# A nanobody interface with a plant ACB domain-containing protein

## The starting design

The starting design was a nanobody (VHH) of 126 residues, set against a largely helical surface of its target, an ACB domain-containing protein from flowering plants (Mesangiospermae). All structures and binding outcomes described here were predicted, and none was measured.

Target sequence: MASIDLPPPSNSKKSTDANENETPSLPWEEFEEFAEKAKTLPDTISNEDKLLLYGLYKQATVGPVTTGRPGIFNLKDRYKWDAWKAVEGKSKEEAMADYITKVKQLLEEASASTS

Starting design: EVQLVESGGGLVQAGGSLRLFCAASGFTVSLYIMAWLRQAPGKRREWVADIDVRGRTNYADSVKDRFTISRDNAKNTVSLQMNSLKPEDTAIYFCARIEIDPREDMTGDDDDNDYWGQGTQVTVSS

Computed backbone of the complex, before any changes:
Amino acid sequence: MASIDLPPPSNSKKSTDANENETPSLPWEEFEEFAEKAKTLPDTISNEDKLLLYGLYKQATVGPVTTGRPGIFNLKDRYKWDAWKAVEGKSKEEAMADYITKVKQLLEEASASTS
Amino acid sequence: EVQLVESGGGLVQAGGSLRLFCAASGFTVSLYIMAWLRQAPGKRREWVADIDVRGRTNYADSVKDRFTISRDNAKNTVSLQMNSLKPEDTAIYFCARIEIDPREDMTGDDDDNDYWGQGTQVTVSS
């Protein structure tokens, strides 16, 4: 006789999940994260490592170098160009991954040497 | 605090030899690319030679096989052995520590970040 079985009100739609740092990142987002972290690297890392980071960064953000090698009065630019040229065979994704890996290594080494 | 002091310049006849020294203080030379550059009167400063962190060396074509850059990590010095000198080698020679910012583009103000000595004059008479 009496019917009490109505569907429950369907009005709450909390389909939002909590924002988490654990969401999968695109390679570009992780790359930008570690580019920011690289600012905390100490000045005592070697020029070889700094140049590797530069070359990988350029390969990841611009792609292969297309300009000619700088001349003899542009010493620093020549080293940067050579470092970029050296990684021109890497894909954008390879360059991002190698950059992230290298920054992680340097951050760990910096932590280990602060004592 | 960072200082680079060049020495060993002088007057020498063509075909002669000189050895330049760069004494560094305030940093460890083996962690940086160290370079010799030169500036002749009325010309831009040009790269001559460099030695990287692993000790690998590079030379401008104009000095290749005549000049030798070396590093003494125990003394924290860099030197340039110059043989078979020519009048064209006449210049002020500078020792430089190359500053690398891995985030800066090539179009930045690279020279503002490099450390240079006061230079030492080399004069090669004909």

Residues are numbered sequentially along each chain, with no antibody scheme. The binder's long CDR3 supplied much of the interface. Its I100 rested against target N47, K50 and L51, and its M106 lay among target D77, K80, W81 and W84, while D105 and D114 formed salt bridges with target K58 and K76, respectively. In CDR2, D50 hydrogen-bonded to target Y79 and R54 paired with target E48. I33 of CDR1 touched target N47 and Y79, and framework residues met target I72, F73, L75 and R78. Each mutant was made from the best design so far and compared with it.

## CDR2 and the middle of CDR3

With E104K in place, the target was predicted to be engaged about as well as by the starting design, which was retained. Binder residue 104 hydrogen-bonded to target K80 through its backbone both before and after, which may explain why a charge reversal was tolerated. Elsewhere, binder D52 gained contact with target Y79, while the framework lost some contact with target I72 and F73.

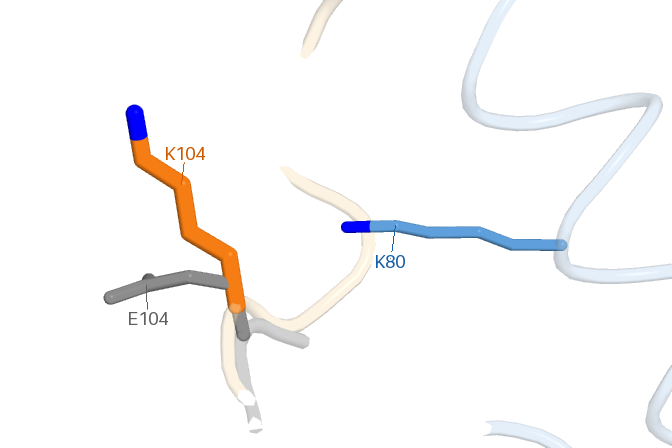
E104K beside target K80, with the old side chain in gray, the new one in orange and target residues in blue. Dashes in these pictures mark polar contacts in a single prediction; the text follows the consensus of the predictions, so the two can differ.

Carrying D50I, the nanobody was predicted to be a far weaker binder than the starting design. Binder D50 had both touched and hydrogen-bonded to target Y79, and the mutant could not be placed reliably on the target. Isoleucine offers nothing to a tyrosine hydroxyl, so the loss of a polar partner was a plausible cause.

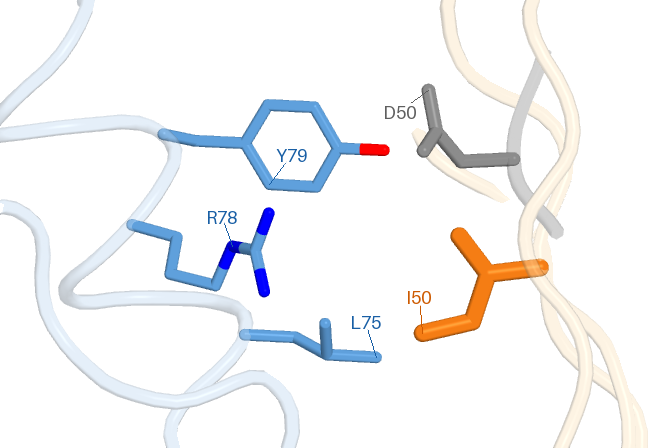
D50I, shown with target L75, R78 and Y79.

Under R54H, the computed affinity fell. The binder's arginine had lain against target E48 and formed a salt bridge with it, whereas histidine only grazed that residue. Being shorter and mostly uncharged at neutral pH, histidine probably lacked both the reach and the charge for this pairing.

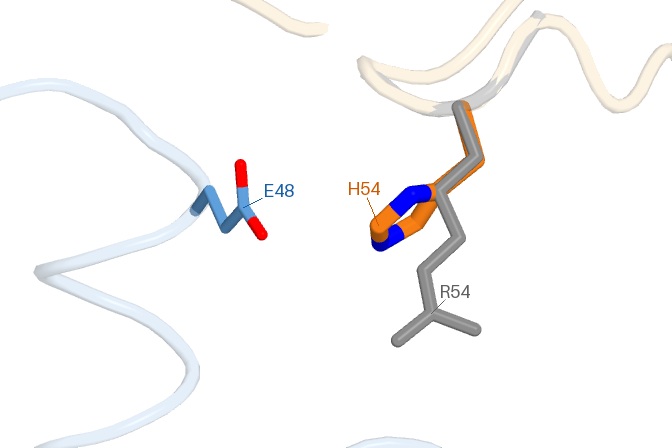
R54H near target E48, with the old binder laid onto the new pose.

In the I100Q+R103Y mutant, the modelled interaction with the target was strongly disfavoured. Binder I100 had nestled against target N47, K50 and L51, and R103 against target K39, but no dependable pose emerged after the change. A polar amide may have suited the leucine and lysine carbons around position 100 poorly, although the effects of the two mutations could not be separated.

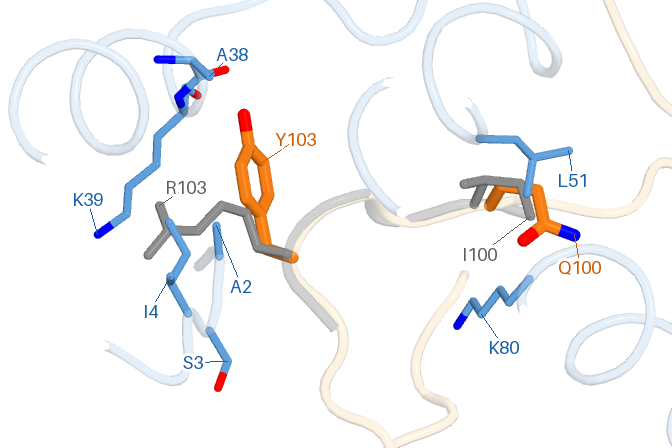
I100Q+R103Y, with target residues including A38, K39, L51 and K80.

According to the model, binding after D50L+E104I dropped far below that of the starting design. The mutant's placement was too uncertain for new contacts to be read. Leucine, like isoleucine, could not reproduce the hydrogen bond from binder D50 to target Y79. Since position 104 had already accepted lysine, D50L was the likelier cause, though E104I may have contributed.

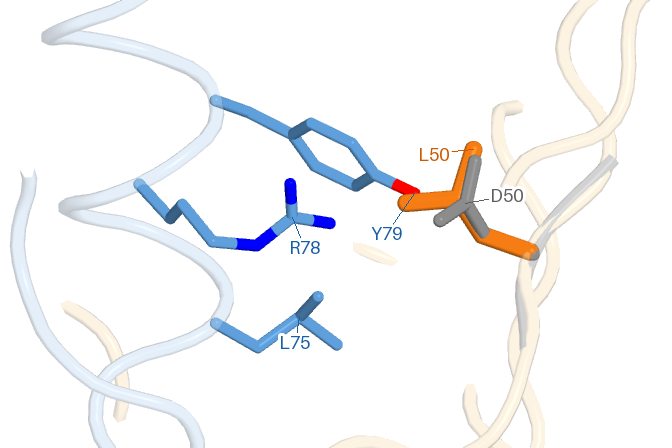
D50L with target L75, R78 and Y79, the mutant laid onto the earlier design's pose.

## CDR3 and the target's lysines

With R103F+D110T, affinity was expected to increase, and this mutant became the best design so far. Binder F103 kept the contact with target K39 and extended it to A38, suggesting that an aromatic ring suited the methyl group and lysine carbons of this helix. Binder T110 preserved the backbone hydrogen bond to target K76 but no longer packed against it, and some contact with target I72 and Y54 was also lost. Neither mutation could be credited alone, though the acceptance of a ring at 103 cast more suspicion on I100Q in the earlier pair.

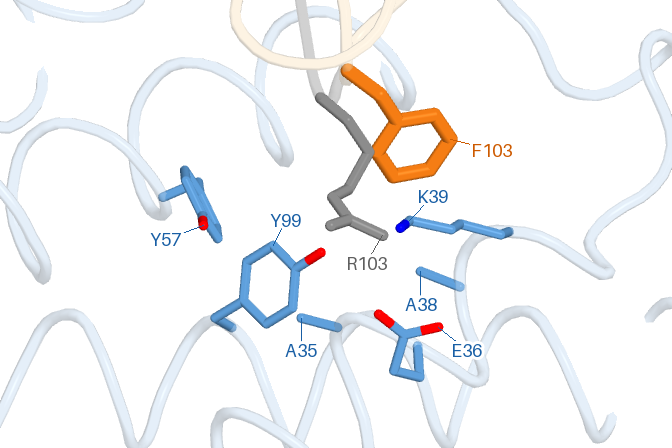
R103F among target A35, E36, A38, K39, Y57 and Y99.

With D101E+D111E in place, the target was engaged less well in the prediction than by the best design so far. Binder residue 101 kept its backbone hydrogen bond to target K80, residue 111 lost a marginal contact with target K76, and binder V53 left target S46. Both mutations preserved charge, so the added length may have disturbed the loop, but the contacts gave no clear explanation.

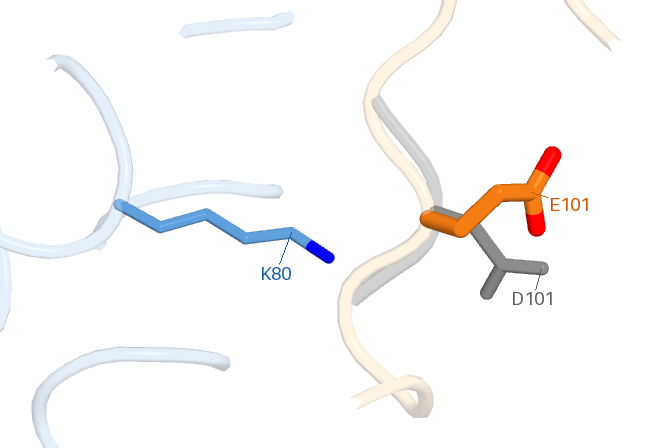
D101E beside target K80.

Carrying E104K, now alongside R103F+D110T, the nanobody was predicted to bind much like the best design so far, and the mutation was not kept. Binder K104 made a backbone hydrogen bond to target K80, which E104 had only brushed in this background. Binder T110 gained contact with target N74, while W47 and V53 lost theirs with target R78 and S46, respectively, so gains and losses may have cancelled.

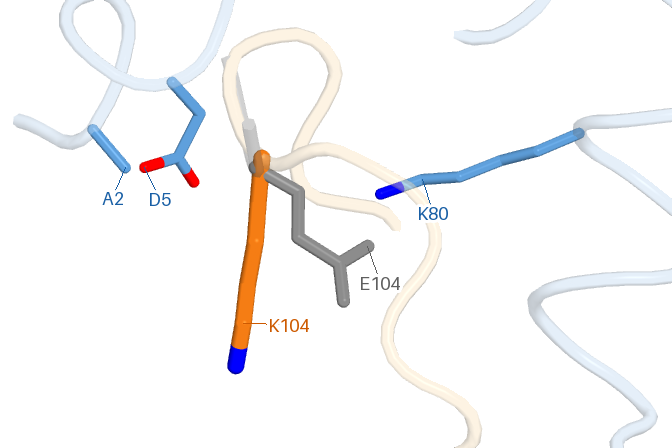
E104K, shown with target A2, D5 and K80.

## The shorter loops and the aspartates of CDR3

Under D52S, the computed affinity scarcely moved, and the aspartate was retained. Serine lay against target Y79 as aspartate had, suggesting that this contact needed no charge. CDR1 gained contacts with target S46 and N47, whereas binder W47 parted from target L75 and R78, and binder V53 from target S46.

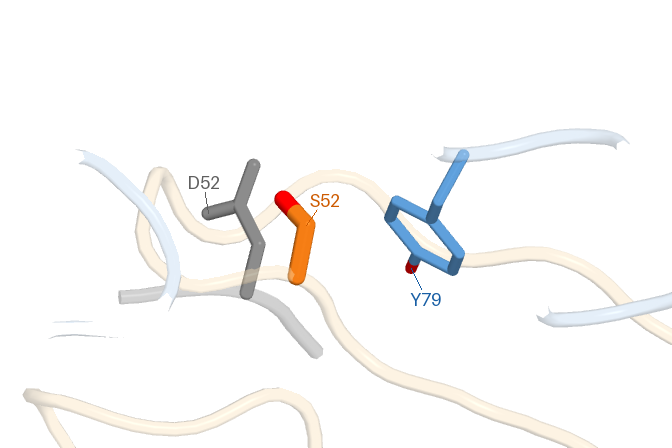
D52S beside target Y79.

In the Y32R+D112E mutant, the modelled interaction was favoured, and both mutations were carried forward. Binder Y32 had only skimmed target D43, T44 and N47. Arginine formed a salt bridge with target D43 and hydrogen bonds to its backbone and to target N47, although it also approached the like charge of target K50. Binder residue 112 had no persistent target contact before or after. The new polar network was thus the more plausible source of the gain, but Y32R was not tested alone.

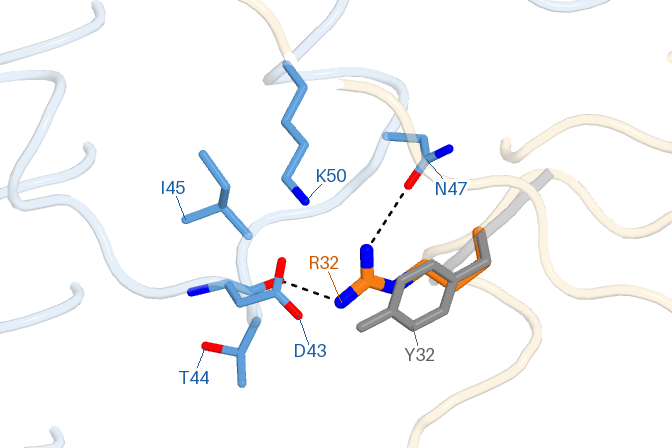
Y32R among target D43, T44, I45, N47 and K50.

According to the model, binding after D101G declined relative to the best design so far. The backbone hydrogen bond to target K80 disappeared, leaving glycine in faint contact with target Y54, while binder P102 gained contact with target L53. Glycine can make the same backbone bonds as aspartate, so the aspartate side chain may have served to hold the loop in shape.

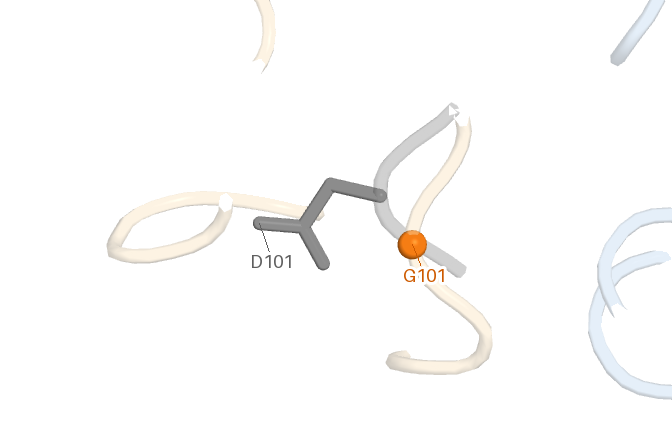
D101G, with no target residue close enough to be drawn.

With V53A+D101R, affinity was expected to decrease. Binder V53 had rested on target N47 and E48, contacts that the smaller alanine did not sustain, and binder D52 came away from target Y79. Binder R101 kept the backbone hydrogen bond to target K80 but brought positive charge to a lysine-rich surface. Either the lost packing or the reversed charge could have been responsible.

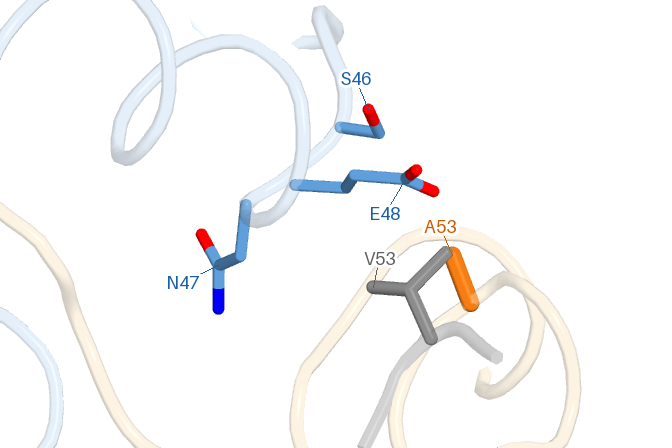
V53A, shown with target S46, N47 and E48.

With R54E+D109L in place, predicted engagement of the target was far poorer than for the best design so far. The salt bridge from binder residue 54 to target E48 gave way to a close approach of negative charges. Binder D109 had only lightly touched target K76 and D77, and leucine made no lasting contact. Repulsion at position 54 would fit the milder loss seen with R54H, although a share for D109L could not be excluded.

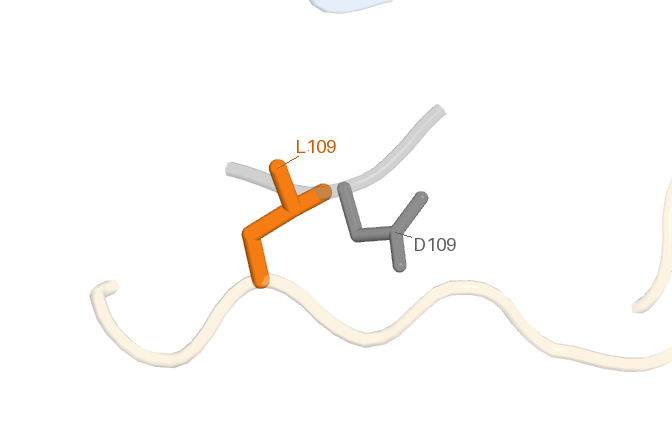
D109L, with the old binder laid onto the new pose and no target residue near enough to be drawn.

## Around target K80, K58 and D43

Carrying E104K, this time in the background containing Y32R+D112E, the nanobody was predicted to be a stronger binder, and it became the best design so far. The backbone hydrogen bond to target K80 was present before and after, so the contacts did not explain the gain. The same mutation had twice made little difference, which suggested that its benefit depended on the surrounding sequence.

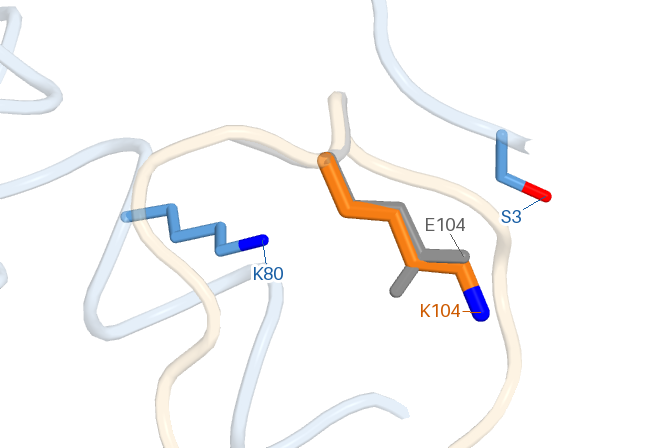
E104K, shown with target S3 and K80.

Under V53Y+D105E, the computed affinity fell. Binder Y53 spread beyond target E48 to N47 and L51, while target N47 lost its hydrogen bonds with binder R32 and I98 and gained one with I33. Binder E105 kept the salt bridge with target K58 but lacked the hydrogen bond that aspartate had made to target Y54. The bulky ring may have unsettled the network around target N47, or glutamate may have been too long to serve both partners.

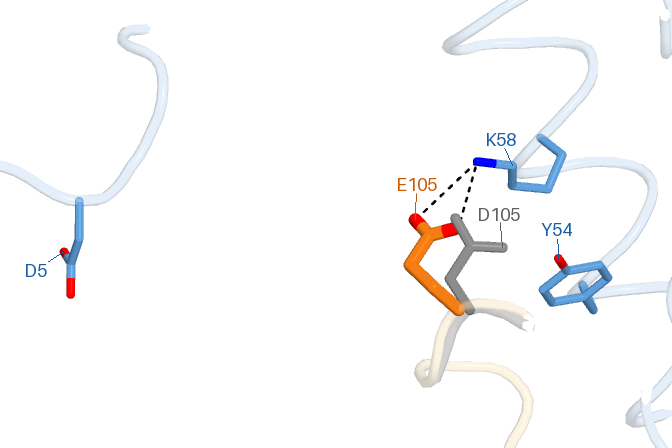
D105E with target D5, Y54 and K58.

In the D52S+E99Q mutant, the modelled interaction was essentially unaffected, and neither mutation was kept. Binder S52 again maintained contact with target Y79. Binder Q99 replaced a like-charge approach to target D43 with a hydrogen bond and kept its backbone bond to target K76. That apparent gain may have been offset elsewhere, since binder R32 and E112 lost hydrogen bonds to target N47 and K76, respectively, and binder T110 left target N74.

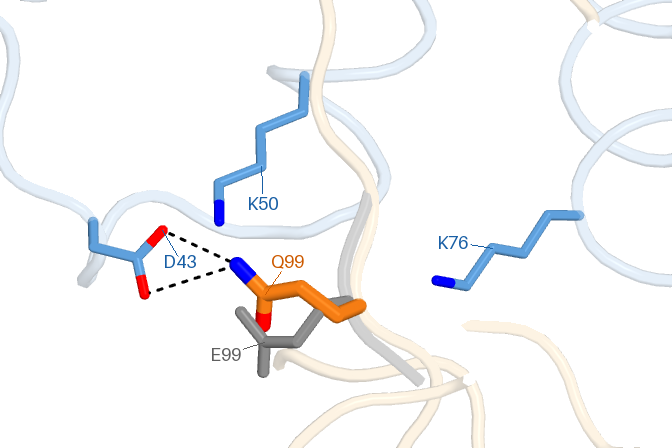
E99Q among target D43, K50 and K76.

## The interface as a whole

The best design overall carried Y32R+R103F+E104K+D110T+D112E. It was predicted to bind far better than the starting design, and its interface was modelled with confidence.

Final design: EVQLVESGGGLVQAGGSLRLFCAASGFTVSLRIMAWLRQAPGKRREWVADIDVRGRTNYADSVKDRFTISRDNAKNTVSLQMNSLKPEDTAIYFCARIEIDPFKDMTGDTDENDYWGQGTQVTVSS

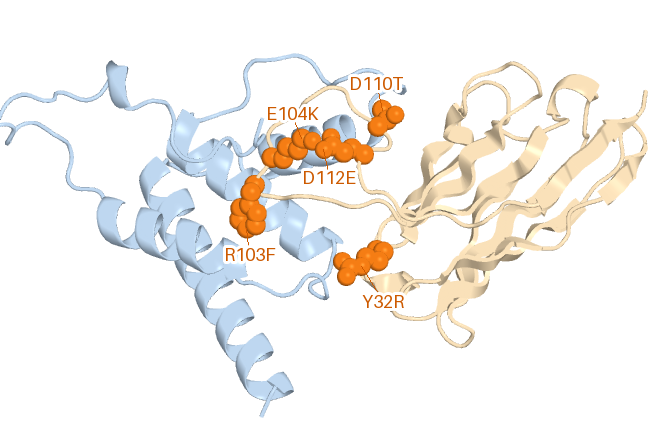
The final complex, with the target in pale blue, the binder in pale orange and the side chains that differ from the start as orange spheres.

The predictions favoured a binder that matched the target's charges locally. Arginine at binder positions 32 and 54 faced target D43 and E48, while aspartate at 105 and 114 paired with target K58 and K76. Aspartate was also preferred at binder position 50, as a hydrogen-bond partner for target Y79, and at 101, possibly for loop shape. Nonpolar packing came from binder V53, I100, F103 and M106, although M106, like D114, was never varied. Lysine at binder position 104 helped only in the last background tried, and serine at 52 and glutamine at 99 were tolerated.

On the binder, the predictions argued against aliphatic residues at 50, loss of the positive charge at 54 and glycine at 101. Less certainly, because the evidence came from paired mutations, they also disfavoured a polar residue at 100, longer side chains at 101 or 105, and a side chain smaller or much larger than valine at 53.